A lone tryptophan, set in a loop just ahead of a methionine-bearing strand, marked the site on the target, the cation efflux system protein CusF from an unclassified Variovorax. The binder was an antibody Fv. All structures and binding effects described here were inferred by computation, and none was observed.

Target sequence: MAEGKVESVEPDSITISHGPVPSLKWPSMTMGFSKPDANAFAEVKPGDTVRFEFKEGGPMGYELLTVQRVQPGAKQ

Starting binder: VH: QVQLQQSGAELARPGASVKLSCKASGYTFTSAIIQWLKQRPGQGLEWIGAIIPGSGTTKFTQKFKDKATLTADKSSTTAYMQLSSLASEDSAVYYCARQNLFYPRLDYWGQGTTLTVSS VL: QAVVTQESALTTSPGETVTLTCRSSTGAITEYHYVNWVQEKPDHLFTGLIGGTSNRLPGVPARFSGSLIGDKAALIITGAQTEDEAIYFCALQEHIVSVFGGGTKLTVL

The predicted pose of the binder on its target:
């Protein structure tokens, strides 16, 4: 589970500026994540803060499993 | 094969503007960030800023936020940097470089564009 | 704002192991920092070497490796070759913002 701000949404990917992911020893980074299909996560817009899960995927790097928009004032 | 082909040398007068281009090929243009760097003779690299081509989102160092404008044209897969209010200290070689979004690495570089600002 | 510091120059000989370092003014460089290493050869030929501290880019010779040593990032060239004579830059990156070091000129004699 990671958290970040959506920078862009493309037909096959979402770009997220995310905070650190300690379990993977990732720093704060801006990364692209593949969508499972072009219609996945249609509610997600640039500017949204999201919590998301992903898996390592073949040649595209990482694929999104879940994306949840975070409401202002949500728990840490 | 990934290539970043930069525009040719520029000669400009003080106070003018110039627009430098960086034509990307060999990859999906929106799969990477384009970064821009400055190198004056005998100096190290100075980071100017970067653009996310998919959204047009940009970031700059404070030094360059009023000097440089970055744009990207997805249809021509070309990134642009405009430098305004040119002065002698803007004379340098300017590079574009690619950072892959899926494997964040600063992997491919353009050949550089030489800008000469002369009075 | 961070200042990234590198050795200004190092000299080595063919076959020797040489270590180039990269230090941040804001504190230790850790696994939570994103470090790039870039090589500049004559005529402004820039080639990416390392991303994410230790991940060698495709096509980069195996003699190049990256790591953390103490509070610094390091580029290690194991068995330096004459064609490794170049300027080496490190850059710390957060999201899409990078801070470059001044570069280390490596001479191989």
């Amino acid at each position: 589970m990671a958290e970040g701000k959506v920078e862009s949404v493309e037909p096959d990917s979402i770009t997220i500026s995310h905070g650190p992911v300690p379990s993977l020893k990732w720093p704060s980074m801006t990364m692209g994540f593949s969508k499972p299909d072009a219609n996945a996560f249609a509610e997600v817009k640039p500017g949204d803060t999201v919590r998301f899960e992903f898996k390592e995927g073949g040649p595209m790097g990482y694929e999104l499993l879940t994306v949840q928009r975070v409401q202002p004032g949500a728990k840490q | 094969q990934v290539q970043l082909q930069q525009s040719g040398a520029e000669l400009a007068r003080p106070g003018a503007s110039v627009k430098l281009s960086c034509k990307a090929s060999g990859y999906t243009f929106t799969s990477a960030i384009i970064q821009w760097l400055k190198q004056r003779p005998g100096q190290g690299l100075e980071w100017i800023g970067a653009i996310i081509p998919g959204s047009g989102t940009t970031k700059f160092t404070q030094k360059f936020k009023d000097k440089a404008t970055l744009t990207a044209d997805k249809s021509s897969t070309t990134a642009y940097m405009q430098l305004s209010s040119l002065a002698s200290e803007d004379s340098a070689v300017y590079y574009c470089a690619r950072q892959n979004l899926f494997y964040p690495r600063l992997d491919y570089w353009g050949q550089g564009t030489t800008l000469t600002v002369s009075s | 704002q961070a200042v990234v510091t590198q050795e200004s120059a190092l000299t080595t000989s063919p076959g020797e192991t040489v270590t180039l370092t990269c230090r941040s003014s804001t504190g230790a460089i850790t696994e939570y920092h994103y470090v790039n290493w870039v090589q500049e050869k004559p005529d402004h030929l820039f080639t990416g070497l390392i991303g994410g501290t230790s991940n060698r880019l495709p096509g980069v010779p195996a003699r190049f490796s990256g790591s953390l040593i103490g509070d610094k990032a390091a580029l290690i060239i194991t068995g330096a070759q004459t064609e490794d004579e170049a300027i080496y830059f490190c850059a710390l990156q957060e999201h899409i913002v990078s801070v470059f070091g001044g570069g280390t000129k490596l001479t191989v004699l």

Binder residues carry H: (heavy chain) or L: (light chain), and target residues have no prefix. Numbering is sequential along each chain and follows no antibody scheme.

At the start, CDR-H3 lay against the strand from Met29 to Gly32 and reached the Met60 loop. CDR-L3 covered Ser17 and Thr30, while CDR-H1 and CDR-H2 met the acidic Glu10 and Glu7. Each round applied script-chosen swaps to the baseline, the best design so far.

## Round 1

Assuming the binder acquired H:Thr57 to Lys and H:Tyr103 to Phe, the complex was predicted to be about as stable as before. The lysine formed a salt bridge with Glu7, which threonine had only grazed, but sat near the like-charged Lys5. Without its hydroxyl, the H:103 ring lost its hydrogen bond to the Gly61 backbone and moved to Trp26 and Met29. Gains and losses may have cancelled, and the baseline stood.

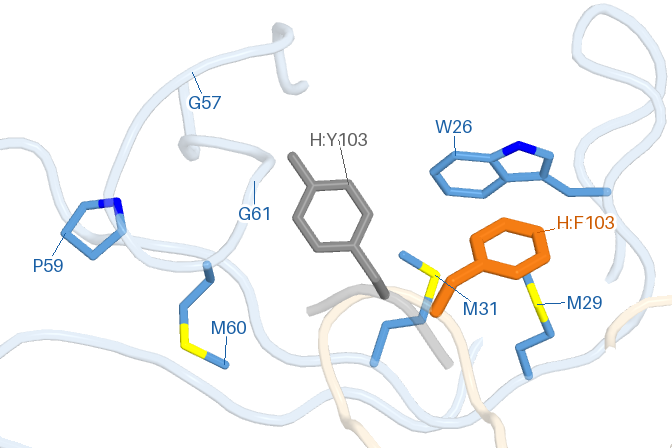
H:Tyr103 to Phe near Trp26, Met29 and Gly61, with the old side chain gray, the new one orange and target residues blue. The close-ups each come from a single predicted structure, whose polar contacts are dashed; the discussion ignores those that don't recur across predictions.

## Round 2

Put simply, H:Tyr103 to Phe with L:Tyr32 to Phe left the modelled binder sticking about as before. This time H:Phe103 stayed against Met60 and Gly61, without the hydrogen bond, while L:Phe32 settled onto Pro22 and Lys25. Neither hydroxyl seemed essential, and neither swap was kept.

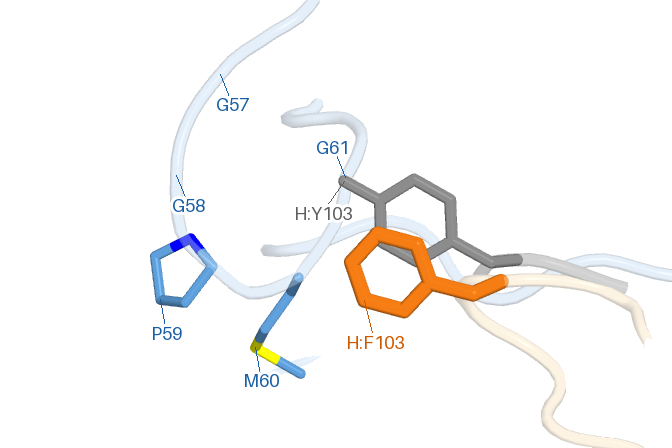
H:Tyr103 to Phe beside Met60 and Gly61.

## Round 3

The short version for H:Gly54 to Ile with H:Leu101 to Glu: far worse predicted binding. The variant could not be placed reliably, so only the old contacts offered clues. Leucine had rested on Thr15, Thr30 and Met31, where burying a carboxylate would probably be costly. Isoleucine may also have crowded the space glycine left near Ser8 and Glu10. Both were dropped.

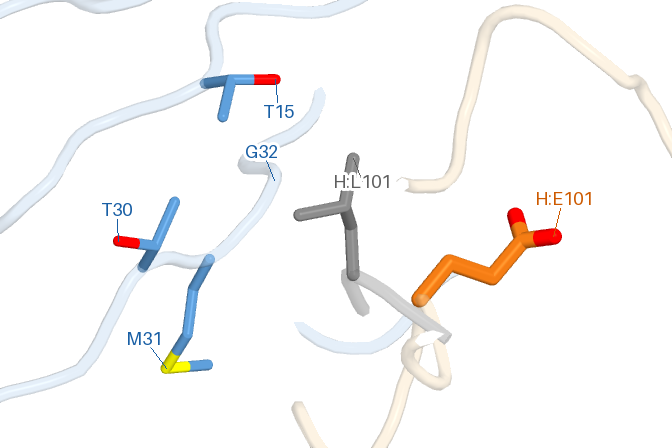
H:Leu101 to Glu, laid onto the baseline pose, near Thr15, Thr30 and Met31.

## Round 4

In this round, H:Ser31 to His and H:Gln99 to Ile rendered the binder stickier toward the target in the prediction. Serine had made no lasting contact, whereas the longer histidine hydrogen-bonded to Asp12 and leaned on Met60. Glutamine had brushed Thr30, and isoleucine stayed clear of the target. The histidine offered the more visible explanation, but the swaps were not tested apart. Both entered the baseline.

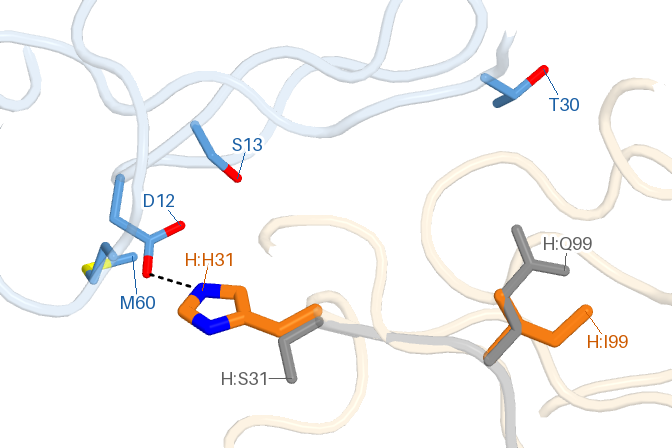
H:Ser31 to His and H:Gln99 to Ile, with Asp12, Thr30 and Met60.

## Round 5

Once the binder acquired H:Leu101 to His and L:Tyr32 to Gly, the computed complex was less stable. Histidine kept the backbone hydrogen bond with Gly32 and bonded to Thr15, but lost leucine's packing against Thr30. Glycine removed a ring that had touched Pro20, and H:Tyr103 let go of Met60 and Gly61. Lost packing plausibly outweighed the new bond, and the baseline stayed.

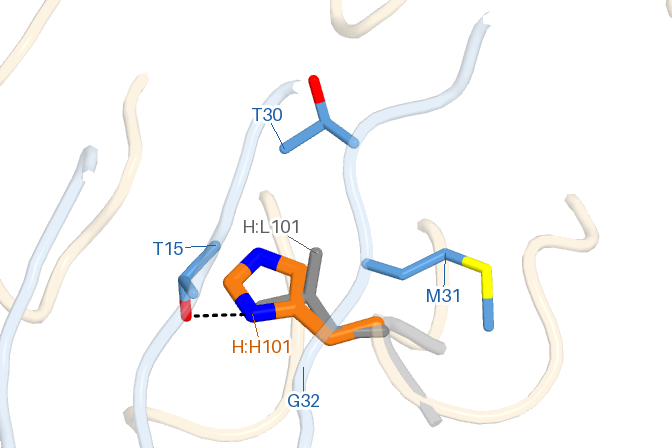
H:Leu101 to His near Thr15, Thr30 and Gly32.

## Round 6

Put simply, H:Leu101 to Pro with H:Tyr103 to Ile was predicted to make the binder stick far less tightly. Proline retained the Gly32 bond and touched Met31, but left Thr15 and Thr30. Isoleucine replaced none of tyrosine's contacts with Met60 and Gly61. CDR-H3 thus appeared to loosen at both the strand and the loop, and the pair was discarded.

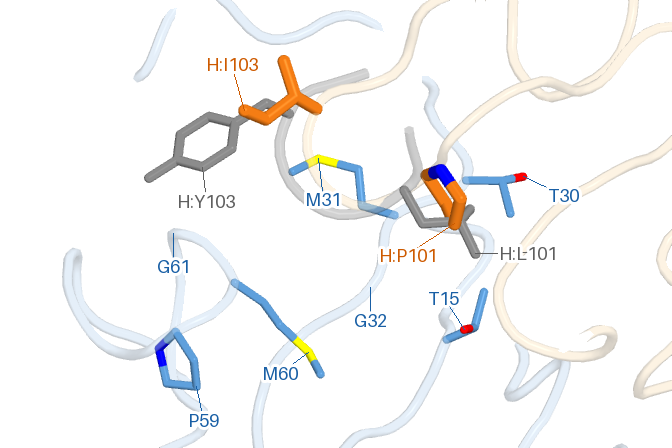
H:Leu101 to Pro and H:Tyr103 to Ile, with Thr15, Met31 and Met60.

## Round 7

The short version for H:Phe102 to Arg with L:Ile96 to Tyr: better expected binding. Arginine gave up phenylalanine's packing against Ser13, Gly32 and Phe33, kept Met60, and hydrogen-bonded to the Pro59 backbone, a natural partner for a long, flexible donor. Tyrosine preserved the Thr30 contact and extended to Glu7. Both were carried forward, although H:Tyr103 again lost its hold on Met60 and Gly61, suggesting that this hold was dispensable.

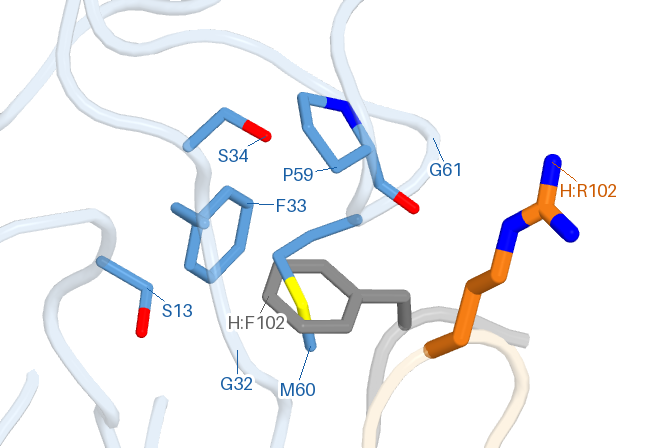
H:Phe102 to Arg among Phe33, Pro59 and Met60.

## Round 8

Here H:Gly54 to Asn, H:Ser55 to Phe and H:Leu101 to Met rendered the modelled binder far less sticky. No trustworthy arrangement of the complex emerged. Serine had hydrogen-bonded to the Glu7 backbone and lain against Ser8, a close approach that a phenyl ring might not allow. With the neighbouring glycine and the strand-facing leucine also replaced, the cause remained open. All were rejected.

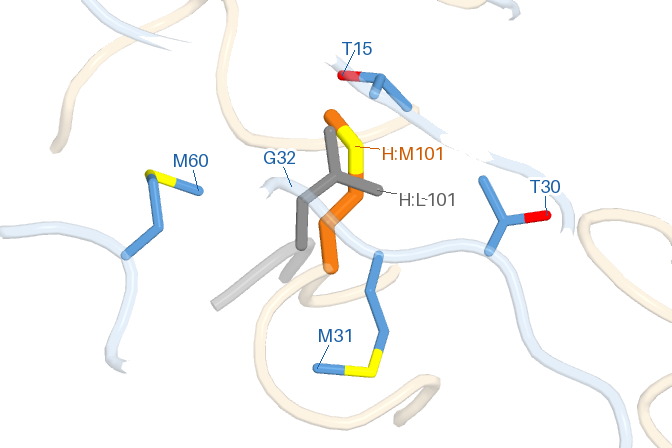
H:Leu101 to Met, superimposed on the baseline pose, near Thr15, Thr30 and Met31.

## Round 9

Assuming H:Arg102 to Phe and H:Tyr103 to Phe, the complex was expected to be less stable. H:Phe102 regained its earlier packing but lost the Pro59 bond, and H:Phe103 moved onto Met60 and Gly61. Since the H:103 swap had been tolerated in rounds 1 and 2, the result hinted that arginine suited H:102 better than a ring did. The baseline was retained.

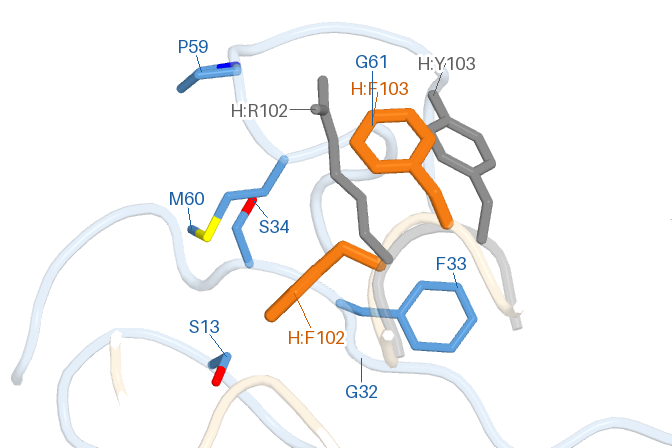
H:Arg102 to Phe and H:Tyr103 to Phe, with Phe33, Pro59, Met60 and Gly61.

## Round 10

Put simply, H:Ile52 to Val, H:Thr57 to Arg and H:Leu106 to Ile made the binder stick more tightly in the model. Arginine turned a glancing contact with Glu7 into packing and a salt bridge, despite nearby Lys5. Valine still touched Glu7, and L:Tyr96 gained a hydrogen bond to it. H:106 made no lasting target contact before or after. Better enclosure of Glu7 was a plausible reason, though no swap was isolated. All three joined the baseline.

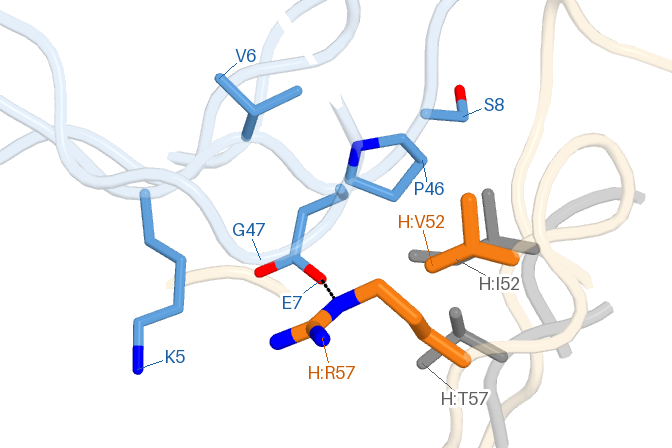
H:Thr57 to Arg and H:Ile52 to Val around Lys5 and Glu7.

## Round 11

The short version for H:Val52 to Ser with L:Tyr96 to Ile: much weaker computed binding. Serine lost valine's contact with Glu7. Isoleucine still lay against Thr30 but lacked tyrosine's packing and hydrogen bond at Glu7, as well as its backbone bond to Thr30. Both swaps stripped partners from the same glutamate, supporting its importance, and neither was kept.

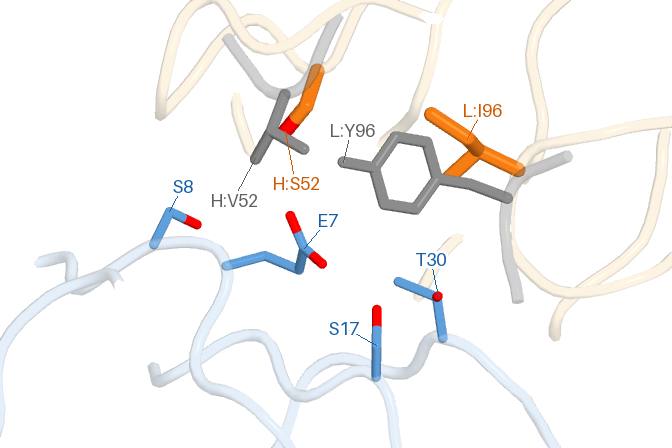
L:Tyr96 to Ile and H:Val52 to Ser, with Glu7 and Thr30.

## Round 12

In the prediction, H:Pro104 to Ala and L:Tyr32 to Phe rendered the binder about as sticky as before. Alanine took over proline's contact with Met29, while phenylalanine only skimmed the region around Lys25, where tyrosine had packed. A small nonpolar group seemed sufficient at H:104. The baseline did not change.

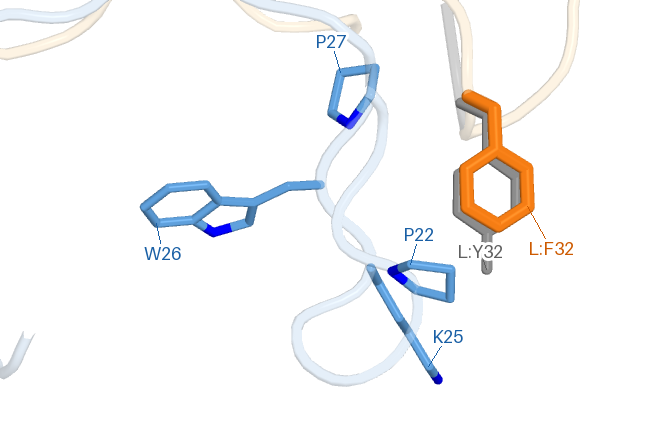
L:Tyr32 to Phe near Pro22, Lys25, Trp26 and Pro27.

## Round 13

With H:Pro104 to Ser and L:Glu31 to Lys in the binder, the complex was predicted to be far less stable. Its geometry was too uncertain to read. Polar serine may have suited Met29 less well than proline or alanine, or the new lysine may have repelled Lys25, which glutamate had lightly touched. The pair was set aside.

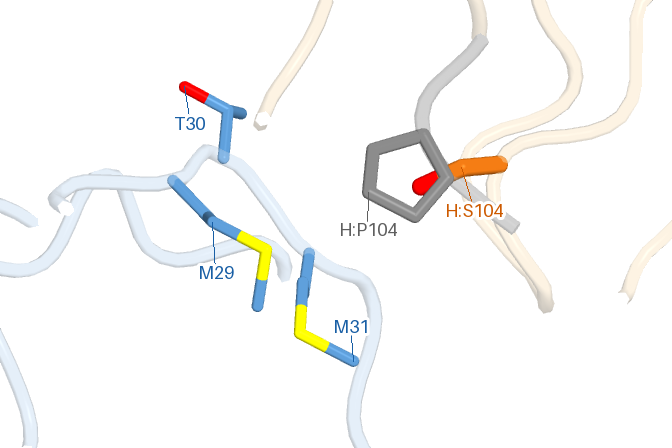
H:Pro104 to Ser beside Met29, Thr30 and Met31.

## Round 14

Put simply, L:Glu31 to Val with L:His95 to Tyr left predicted binding roughly unchanged. Valine, like glutamate, hardly reached Pro27. Tyrosine covered Ser17, Ser28 and Met29 as histidine had, and packed against His18 instead of bonding to its backbone. Either ring apparently served, and the baseline remained.

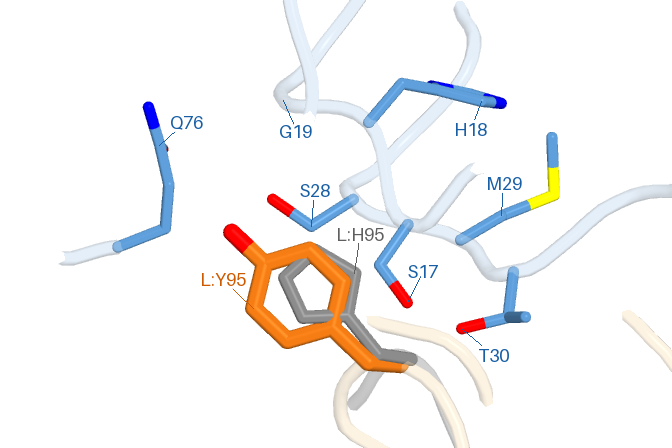
L:His95 to Tyr over Ser17, His18, Ser28 and Met29.

## Round 15

The short version for H:His31 to Arg with H:Arg57 to Lys: worse expected binding. H:Arg31 turned the Asp12 hydrogen bond into a salt bridge and kept Met60, while H:Lys57 still paired with Glu7. These contacts did not explain the decline, though framework residue H:Lys74 lost its salt bridge to Glu10, which may have contributed. Neither swap was adopted.

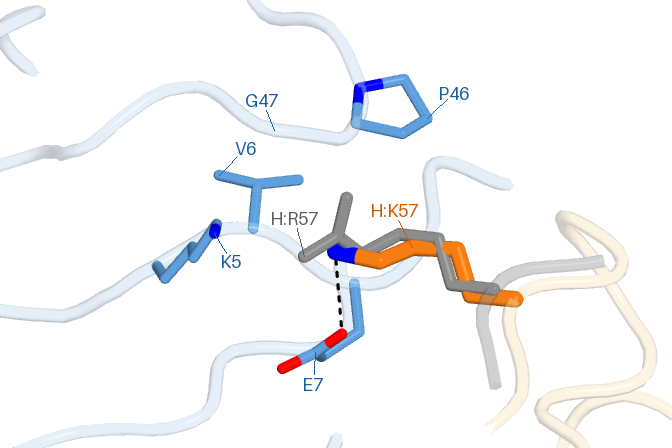
H:Arg57 to Lys near Lys5 and Glu7.

## Round 16

This time H:Ser55 to Thr and H:Arg57 to Lys rendered the modelled binder less sticky. Threonine reproduced serine's contacts. Lysine kept the salt bridge but no longer packed against Glu7, and L:Tyr96 lost its hydrogen bond there. Together with round 15, this suggested that arginine's broad, flat head fitted Glu7 better. The baseline held.

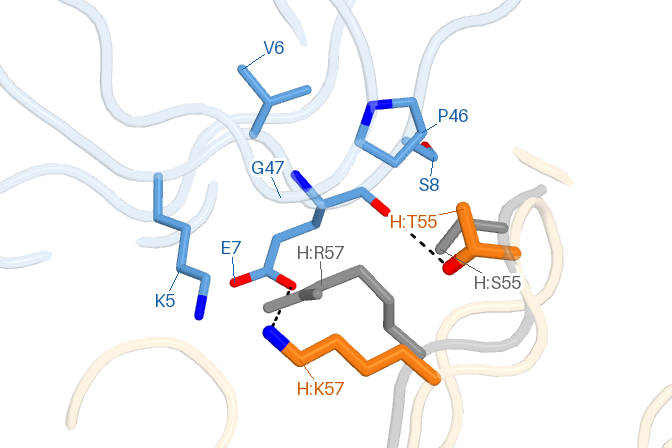
H:Ser55 to Thr and H:Arg57 to Lys, with Glu7, Ser8 and Pro46.

## Round 17

Assuming the binder took on H:Thr30 to Lys and H:Leu101 to Val, the computed complex was less stable. H:Lys30 formed a salt bridge with Glu10 as H:Lys74 lost its own, so one partner merely replaced another. Valine kept Met31 and the Gly32 bond but seemed too short to reach Thr15 and Thr30. Both swaps were left out.

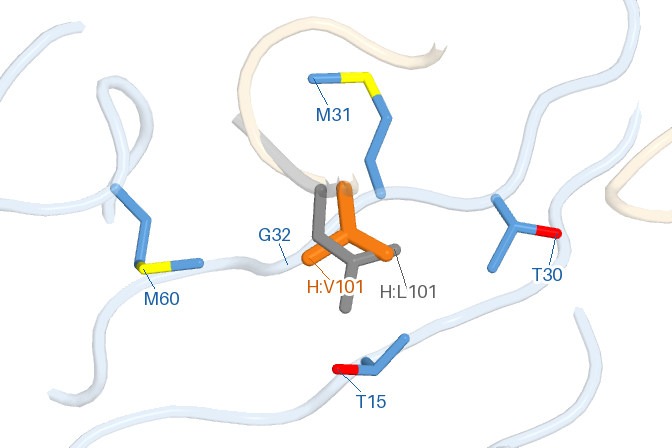
H:Leu101 to Val near Thr15, Thr30, Met31 and Gly32.

## The final design

The round 10 design was the overall best, with far better predicted binding than the start. It carried H:Ser31 to His, H:Ile52 to Val, H:Thr57 to Arg, H:Gln99 to Ile, H:Phe102 to Arg, H:Leu106 to Ile and L:Ile96 to Tyr.

Final binder: VH: QVQLQQSGAELARPGASVKLSCKASGYTFTHAIIQWLKQRPGQGLEWIGAIVPGSGRTKFTQKFKDKATLTADKSSTTAYMQLSSLASEDSAVYYCARINLRYPRIDYWGQGTTLTVSS VL: QAVVTQESALTTSPGETVTLTCRSSTGAITEYHYVNWVQEKPDHLFTGLIGGTSNRLPGVPARFSGSLIGDKAALIITGAQTEDEAIYFCALQEHYVSVFGGGTKLTVL

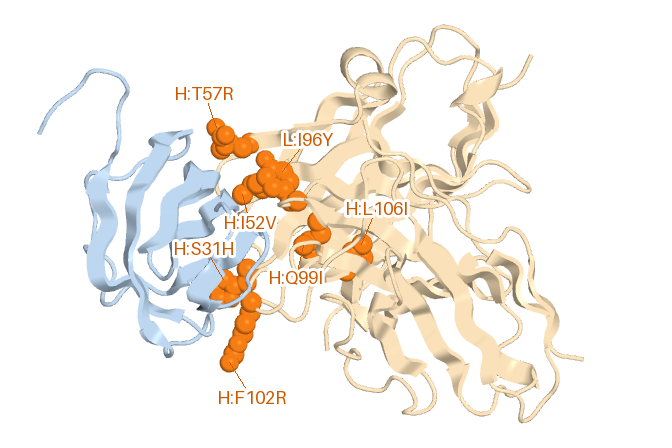
The whole final complex, with the target pale blue, the binder pale orange and side chains that differ from the start as orange spheres.

## What the target wanted

Swaps always came in groups, so preferences at single positions remained inferences. The predictions favored surrounding Glu7 with arginine at H:57, an aliphatic side chain at H:52 and tyrosine at L:96, with serine at H:55 bonding to its backbone. They favored leucine at H:101, covering Thr15, Thr30 and Met31 while pairing with the Gly32 backbone. Beside Met60, they favored side chains that both packed and hydrogen-bonded: histidine at H:31 for Asp12 and arginine at H:102 for Pro59. Met29 accepted proline or alanine at H:104 and either histidine or tyrosine at L:95.

The predictions argued against replacing H:Leu101, adding bulk at H:54 or H:55, substituting lysine for H:Arg57, or combining a polar H:104 with a positive L:31. A new salt bridge alone was no reliable sign of better predicted binding, especially when an existing one was lost.